Interviewer: The target is an outer membrane protein beta-barrel domain-containing protein from Gammaproteobacteria.

Target sequence: MKRLMMAAALFLVTLTAQAEGTSQFRVGAAAAFTDYEGDPSFPVEDSGLGVQFYAQAQLTKSFAVEFGYFNSGAFEQDIAPGESDGPVEIRLGGFNIAAVGYLPIFKESDTDIDLFGKIGLYDYDIDLTVTEGPSKVPGSLGHETGFLIGAGFVLNISDQLGIRTSFDWYDINNADLWSLGLGAEFRF

Starting minibinder: SLEGRIAFYEMVIRMARENLPRLFEELRKAGGEEAERLREEIRELQAMAGLVEQRLRRARQRLAAARA

Backbone model:
Amino acid sequence: MKRLMMAAALFLVTLTAQAEGTSQFRVGAAAAFTDYEGDPSFPVEDSGLGVQFYAQAQLTKSFAVEFGYFNSGAFEQDIAPGESDGPVEIRLGGFNIAAVGYLPIFKESDTDIDLFGKIGLYDYDIDLTVTEGPSKVPGSLGHETGFLIGAGFVLNISDQLGIRTSFDWYDINNADLWSLGLGAEFRF
Amino acid sequence: SLEGRIAFYEMVIRMARENLPRLFEELRKAGGEEAERLREEIRELQAMAGLVEQRLRRARQRLAAARA
């Protein structure tokens, strides 16, 4: 009984300290599993492996501003395996800014998780690379800005370390881009 | 599929055609290292679009042969 009561007291102190002693900043990196869903008249549907990097400034206990970089990875759909032509790769890369809202859950368990939602803008380039023999020939297809909406959770490992899962939607010109990110963040 | 690849190549050429005027306009306003970077970007886009056009022609020929 004493050990359970001590664990409960330590847990409550940790929650109180976390709520009152908010870290000012976070930085993080994630692998992003991406899915490109085009218009039915654009039969380009593919999945990719991208990256996310982000930094947040915590403005209140529940609210932060995020600046990030997202690269979708290469999408190579539509290249037949038996052809002599080299791969054609399409890639999205750019920067985002978002407002992030946090909601702590499972306060009374051993599991310490914050839910979050975010809304923002993604300012990106669309790049194609054509492989022809030994050469890779890049080309910029455009530069656009779209909406970003995301949701996920952070598993709080410690006051300084968290594991973030983020499910994101990007309003890409001519398509939807979905992303499932899994990564780590450091708080200071 | 072959139809899917044709549609993809057509999309790429359309996007390149729409982006080239924007790049030339930016080049017209630029100087120094920015202008040099834009000239290289334009050169690369034109080269890439040319390769895609070759692929599109081959894909259309293959589709025509398959339907014969």

All structures and binding effects here are computed, not measured.

Is the binder mutation pair R14Y+L45F harmful or helpful to the complex?

Designer: Very harmful, by prediction. On the binder's first helix, Y14 rests against target F42, which arginine only grazed. On the second, F45 shifts from target G139 to S140, and nearby binder M48 loses target V130 and P138. The larger ring may disturb that packing, though neither mutation is tested alone. The starting design stays.

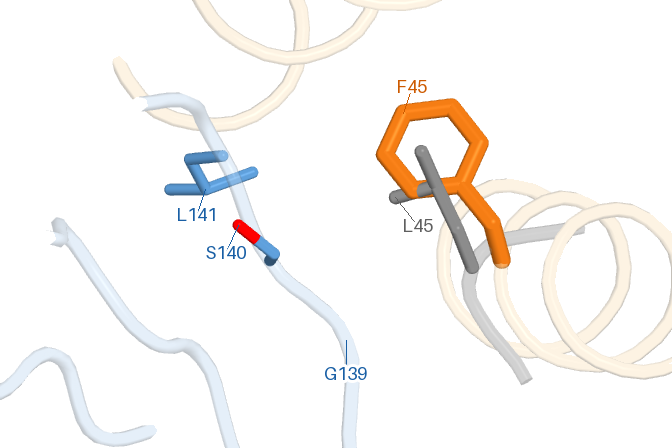
L45F beside target G139, S140 and L141, with the old side chain gray, the new one orange and target residues blue. These views use one predicted model apiece and draw its polar contacts as dashes; the text follows the consensus of the predictions, so the two can differ.

Interviewer: After R55N, does the binder bind more or less avidly?

Designer: Less avidly, the predictions say, so arginine stays. On the second helix, R55 forms a salt bridge with target E132, hydrogen-bonds to the backbone of G86 and T131, and lies against D85 and V88. Asparagine keeps only D85, probably because it is too short to reach the rest.

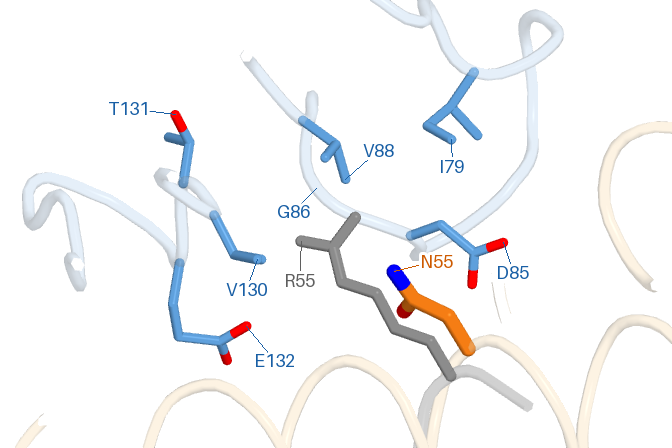
R55N among target D85, G86, V88, T131 and E132.

Interviewer: Is binding lost with E44R+R58E?

Designer: No, predicted binding is preserved, though without a gain the pair is dropped. Binder position 44 only skims target P138 either way. R58E turns a salt bridge with target D85 into a meeting of like charges, so that bridge may matter little, or new contacts, such as binder F8 with target I79, may compensate.

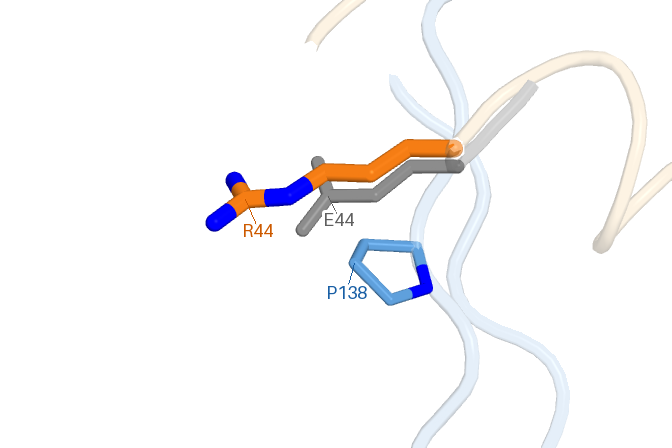
E44R near target P138.

Interviewer: Is M48A worth synthesizing if my goal is tighter binding?

Designer: Likely yes: it is predicted to bind better and becomes the best design so far. Methionine on the second helix lay across target L128, V130, P138 and G139, whereas alanine touches V137. Binder E41 and L45 now reach target S140, and binder Y9 meets target V88. Removing bulk seems to let the helices settle against the strands.

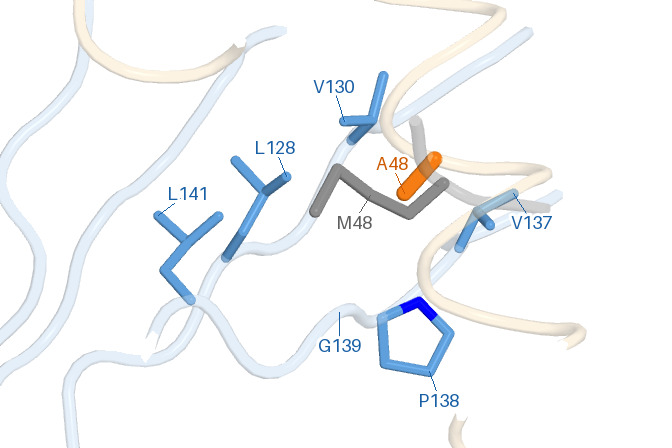
M48A facing target L128, V130, V137, P138 and G139.

Interviewer: Does adding N19Q+R55Y help or harm the complex?

Designer: It helps in the predictions, and both mutations carry forward. Q19, on the first helix, trades a backbone hydrogen bond with target S140 for contact with G142, keeping L141. Y55 gives up the salt bridge to target E132, but retains the T131 backbone bond and adds V130, a nonpolar surface suited to a ring. Binder R22 also pairs with target E144. Either mutation could be responsible.

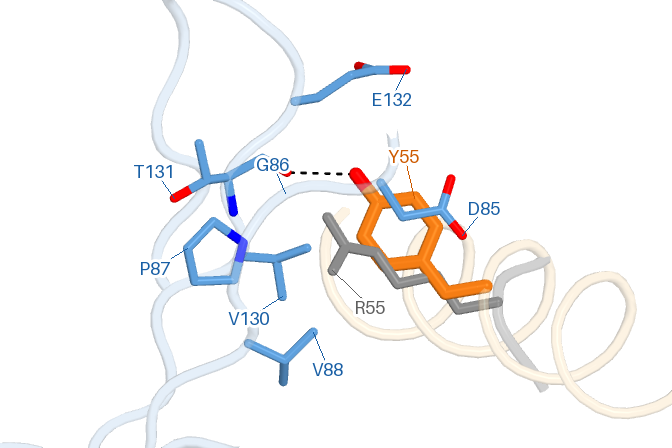
R55Y among target D85, V88, V130, T131 and E132.

Interviewer: With G4A+R14Q+E44Q, is binding more or less avid?

Designer: More avid, as modelled, making this the best design so far. The mutated positions keep their partners: A4 brushes target Q77, Q14 sits on target F42, and Q44 on target P138. Binder Y55 gains packing and a backbone hydrogen bond with target G86. Alanine may steady the first helix better than glycine, but the contacts don't clearly explain the gain.

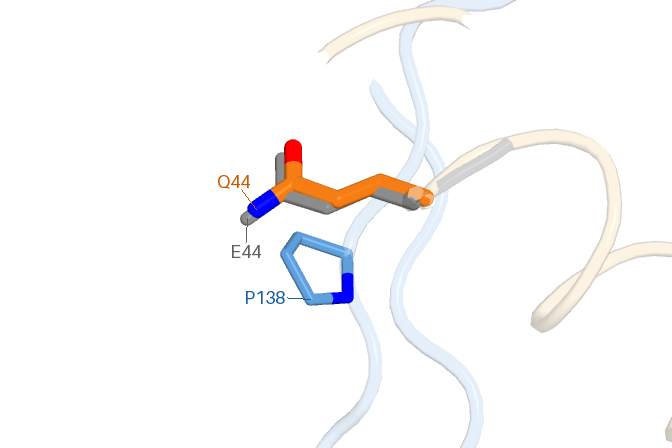
E44Q next to target P138.

Interviewer: Is binding lost or gained with Q44K+A48V?

Designer: Predicted binding declines, so neither is kept. K44 largely withdraws from target P138. V48 adds target V130 and P138, but binder E41 and L45 lose target S140, the partner they gained with M48A. That suggests bulk at position 48 props the helix away, although the lysine could contribute.

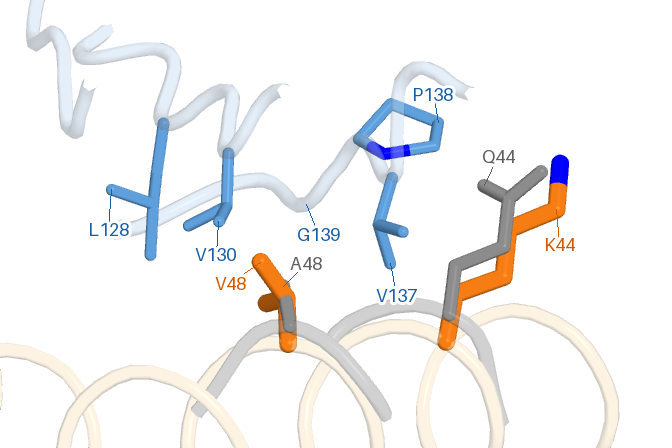
A48V and Q44K beside target L128, V130, V137 and P138.

Interviewer: Would F8Y be worth making for tighter binding?

Designer: No, it is expected to bind worse. On the first helix, F8 nestles among target V44, F75, E76, Q77, V88 and I90. Tyrosine adds hydrogen bonds to the backbone of target F75, V88 and I90, but loses the packing against F75, and binder L45 leaves target S140. Burying a hydroxyl here may cost more than those bonds return.

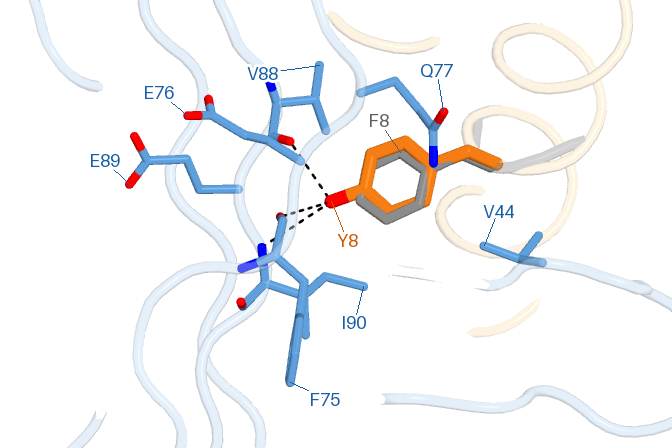
F8Y surrounded by target V44, F75, Q77, V88 and I90.

Interviewer: Is L45N+Y55R helpful or harmful?

Designer: Harmful, by prediction. N45 replaces packing against target S140 with a bond to its backbone. R55 recovers the salt bridge to target E132 but loses V130, and binder R5 lets go of target D78 and I79. Nonpolar coverage may be worth more here than polar bonds, though the two effects can't be separated.

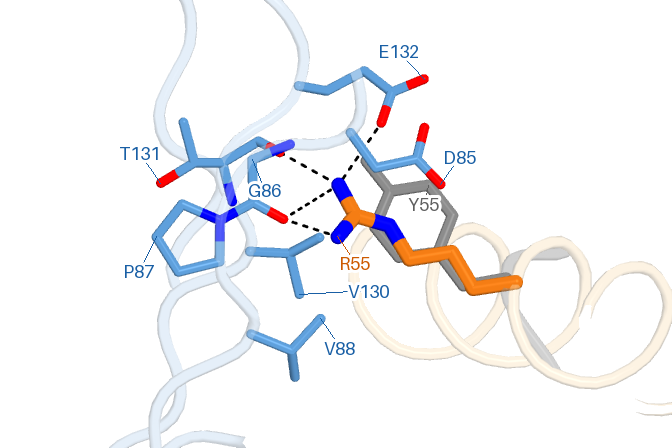
Y55R near target D85, V88, V130 and E132.

Interviewer: After F8L+E10F+A48G, does the binder hold on more or less avidly?

Designer: Far less avidly, as computed. L8 hardly reaches the target pocket that phenylalanine filled. F10 finds no stable partner, whereas glutamate rested on target F42. G48 loses target L128 and only grazes V137. An underfilled pocket and a helix loosened by glycine are both plausible causes.

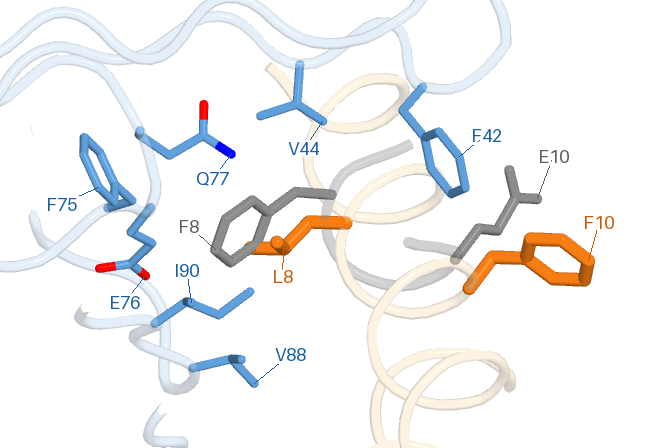
F8L and E10F with target F42, V44, F75, V88 and I90.

Interviewer: Is binding lost with M15R+L51M+Y55L?

Designer: Yes, predicted binding falls sharply. On the first helix, R15 gives up nonpolar target I126 for a salt bridge with E144 and a backbone bond to N173. L55 touches only target P87, losing the tyrosine's hydrogen bonds and valine contacts. M51 keeps the leucine's partners, target V130, E132 and V137, so it looks the least likely cause.

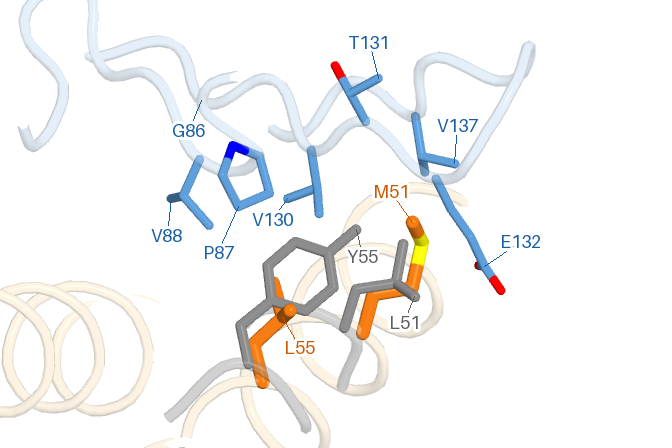
Y55L and L51M near target P87, V88, V130, E132 and V137.

Interviewer: Is F8N+Y55F+R62W a candidate to synthesize for higher affinity?

Designer: No, its predicted binding is much weaker. Small, polar N8 retains only target Q77. F55 still covers target V88 and V130 but, lacking the hydroxyl, makes no bonds to the backbone of G86 and T131. W62, late in the second helix, loses the salt bridge to target E83 and finds no lasting replacement. Any of these losses could matter.

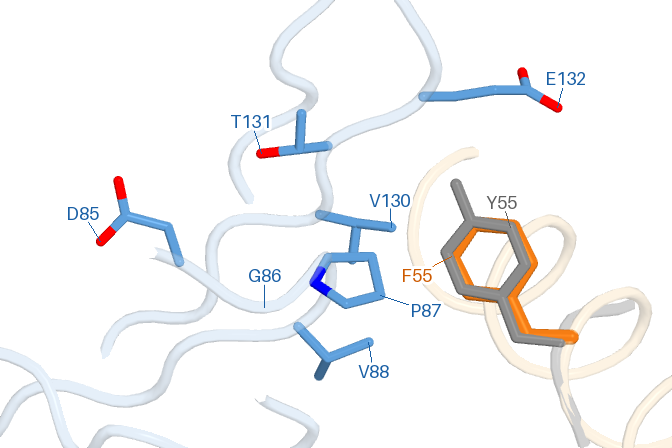
Y55F beside target G86, P87, V88, V130 and T131.

Interviewer: Does M11K+V12F+M15S harm or help the complex?

Designer: It is predicted to harm it severely. In the best design so far, M11 covers target Y36, F42 and V44, V12 meets target L128, and M15 meets target I126 and L141. This candidate can't be placed reliably, so its contacts are unknown. Adding a charge, a bulky ring and a small polar group probably spoils the first helix's hydrophobic face.

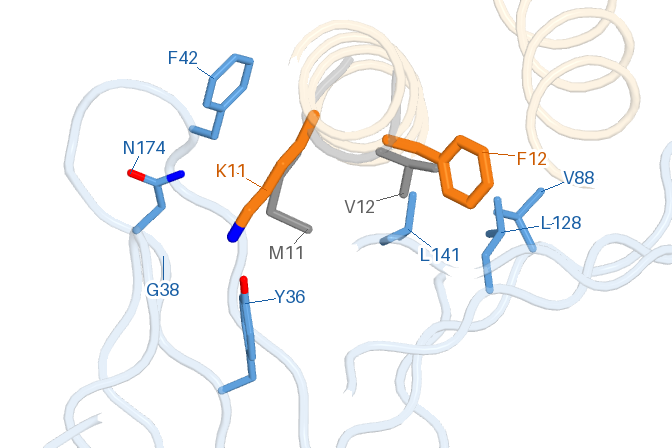
V12F and M11K, laid onto the earlier design's pose, near target Y36, F42 and L128.

Interviewer: Does A4V+M15Y make binding more or less avid?

Designer: Much less avid, by prediction, again with no trustworthy binding arrangement. A4 scarcely reached target Q77, while M15 lay against target I126 and L141. A rigid tyrosine may not fit where flexible methionine does, and valine suits helices less than alanine, but there are no new contacts to check either idea against.

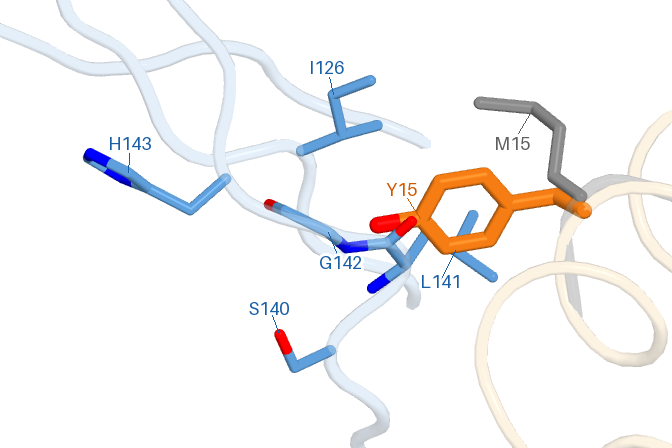
M15Y, superimposed on the earlier design's pose, beside target I126, L141 and G142.

Interviewer: Is binding kept or lost with M11S?

Designer: Much of the predicted binding is lost. Serine has no stable contact where methionine spanned target Y36, F42 and V44. Binder R5, F8 and E10 also lose target I79, F75 and F42, respectively. This single mutation suggests that a long nonpolar side chain here helps seat the first helix.

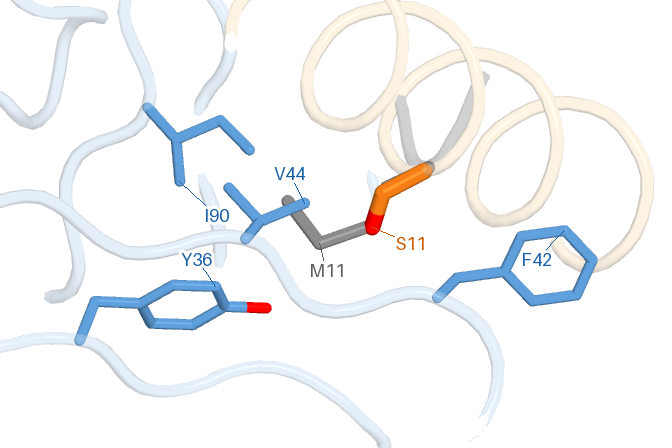
M11S facing target Y36, F42, V44 and I90.

Interviewer: For tighter binding, is F8S+L51V worth making?

Designer: No, it is expected to bind far worse. S8 leaves the pocket nearly empty, just brushing target V44, and the shorter V51 no longer reaches target V137. Binder M11 and A48 lose target V44 and L128, respectively. The result fits a need for phenylalanine at position 8, though L51V may share the blame.

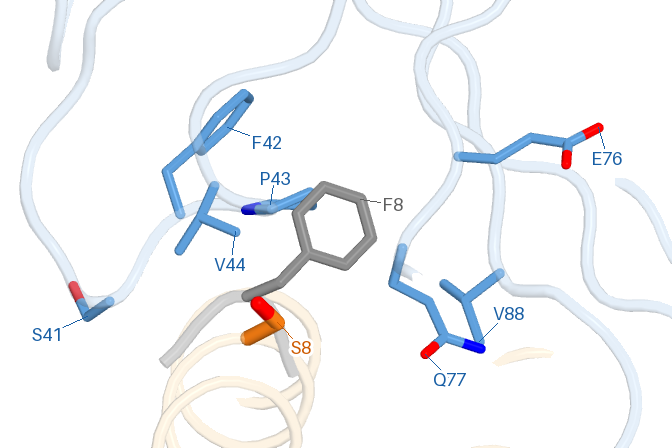
F8S among target F42, V44, E76, Q77 and V88.

Interviewer: Is L45Y+R62M harmful or helpful?

Designer: Strongly harmful in the predictions, which leave its placement uncertain. L45 lay against target G139 and S140, where a tyrosine may be too large, as phenylalanine may have been. Methionine cannot replace the salt bridge from binder R62 to target E83. Both explanations rest on the old contacts alone.

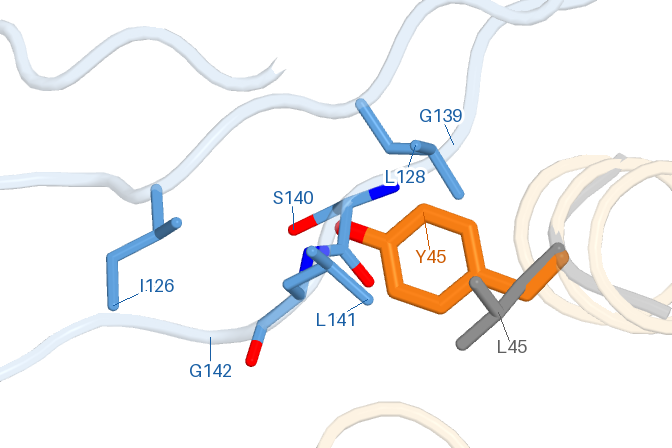
L45Y, overlaid on the earlier design's pose, near target G139, S140 and L141.

Interviewer: After E10R+Q14H, is binding more or less avid?

Designer: Apparently neither; predicted binding looks unchanged, and the pair isn't kept. Both first-helix positions touch target F42 before and after, despite the charge reversal at position 10. That ring seems to accept various polar neighbours.

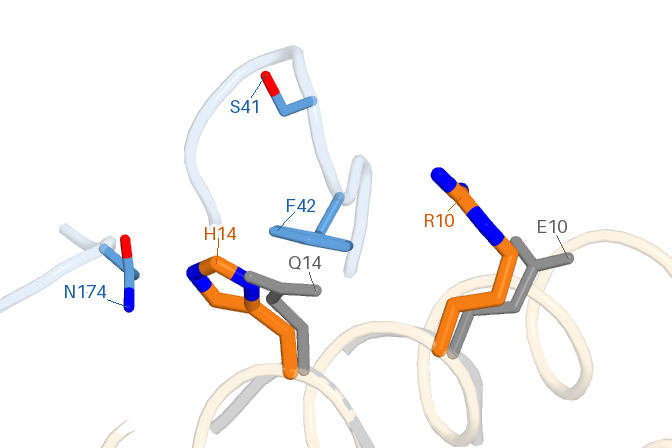
E10R and Q14H around target S41, F42 and N174.

Interviewer: Which design comes out best overall?

Designer: The one carrying G4A+R14Q+N19Q+E44Q+M48A+R55Y. It is predicted to bind far better than the start, with a confidently modelled interface.

Its sequence: SLEARIAFYEMVIQMAREQLPRLFEELRKAGGEEAERLREEIRQLQAAAGLVEQYLRRARQRLAAARA

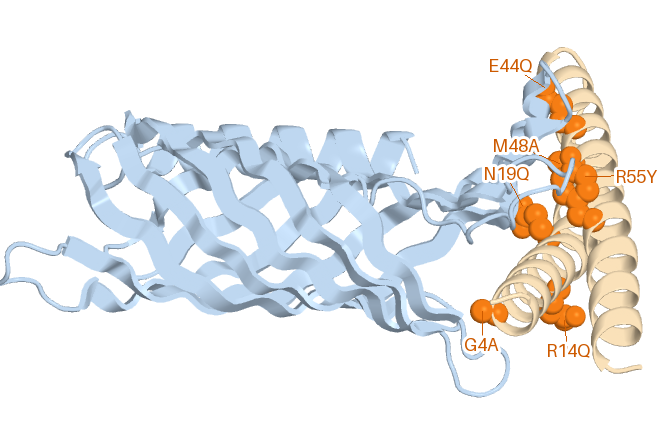
The whole final complex, with the target pale blue, the binder pale orange and side chains that differ from the start as orange spheres.

Interviewer: What does this target want from a binder?

Designer: The predictions favor a closely fitted hydrophobic face. On the first helix, that means phenylalanine at position 8, in the pocket around target V44, F75, V88 and I90, and a long nonpolar M11 over target Y36 and F42. Binder V12 and M15 extend that face to target L128, I126 and L141, though their evidence comes from combined mutations.

On the second helix, they favor a small alanine at 48, flanked by leucines at 45 and 51. Position 55 appears to need reach and hydrogen bonding, and tyrosine supplies both while covering target V88 and V130. Around this core, binder R5 and R62 pair with target E83, and binder R22 with target E144, while binder positions 10 and 14 tolerate different polar side chains.

The predictions argue against a hydroxyl on the ring at 8, serine at 11, bulk at 48 and asparagine at 55. With less certainty about individual causes, they also disfavor smaller residues at 8, aromatics at 45, glycine at 48 and trading nonpolar packing for extra polar bonds.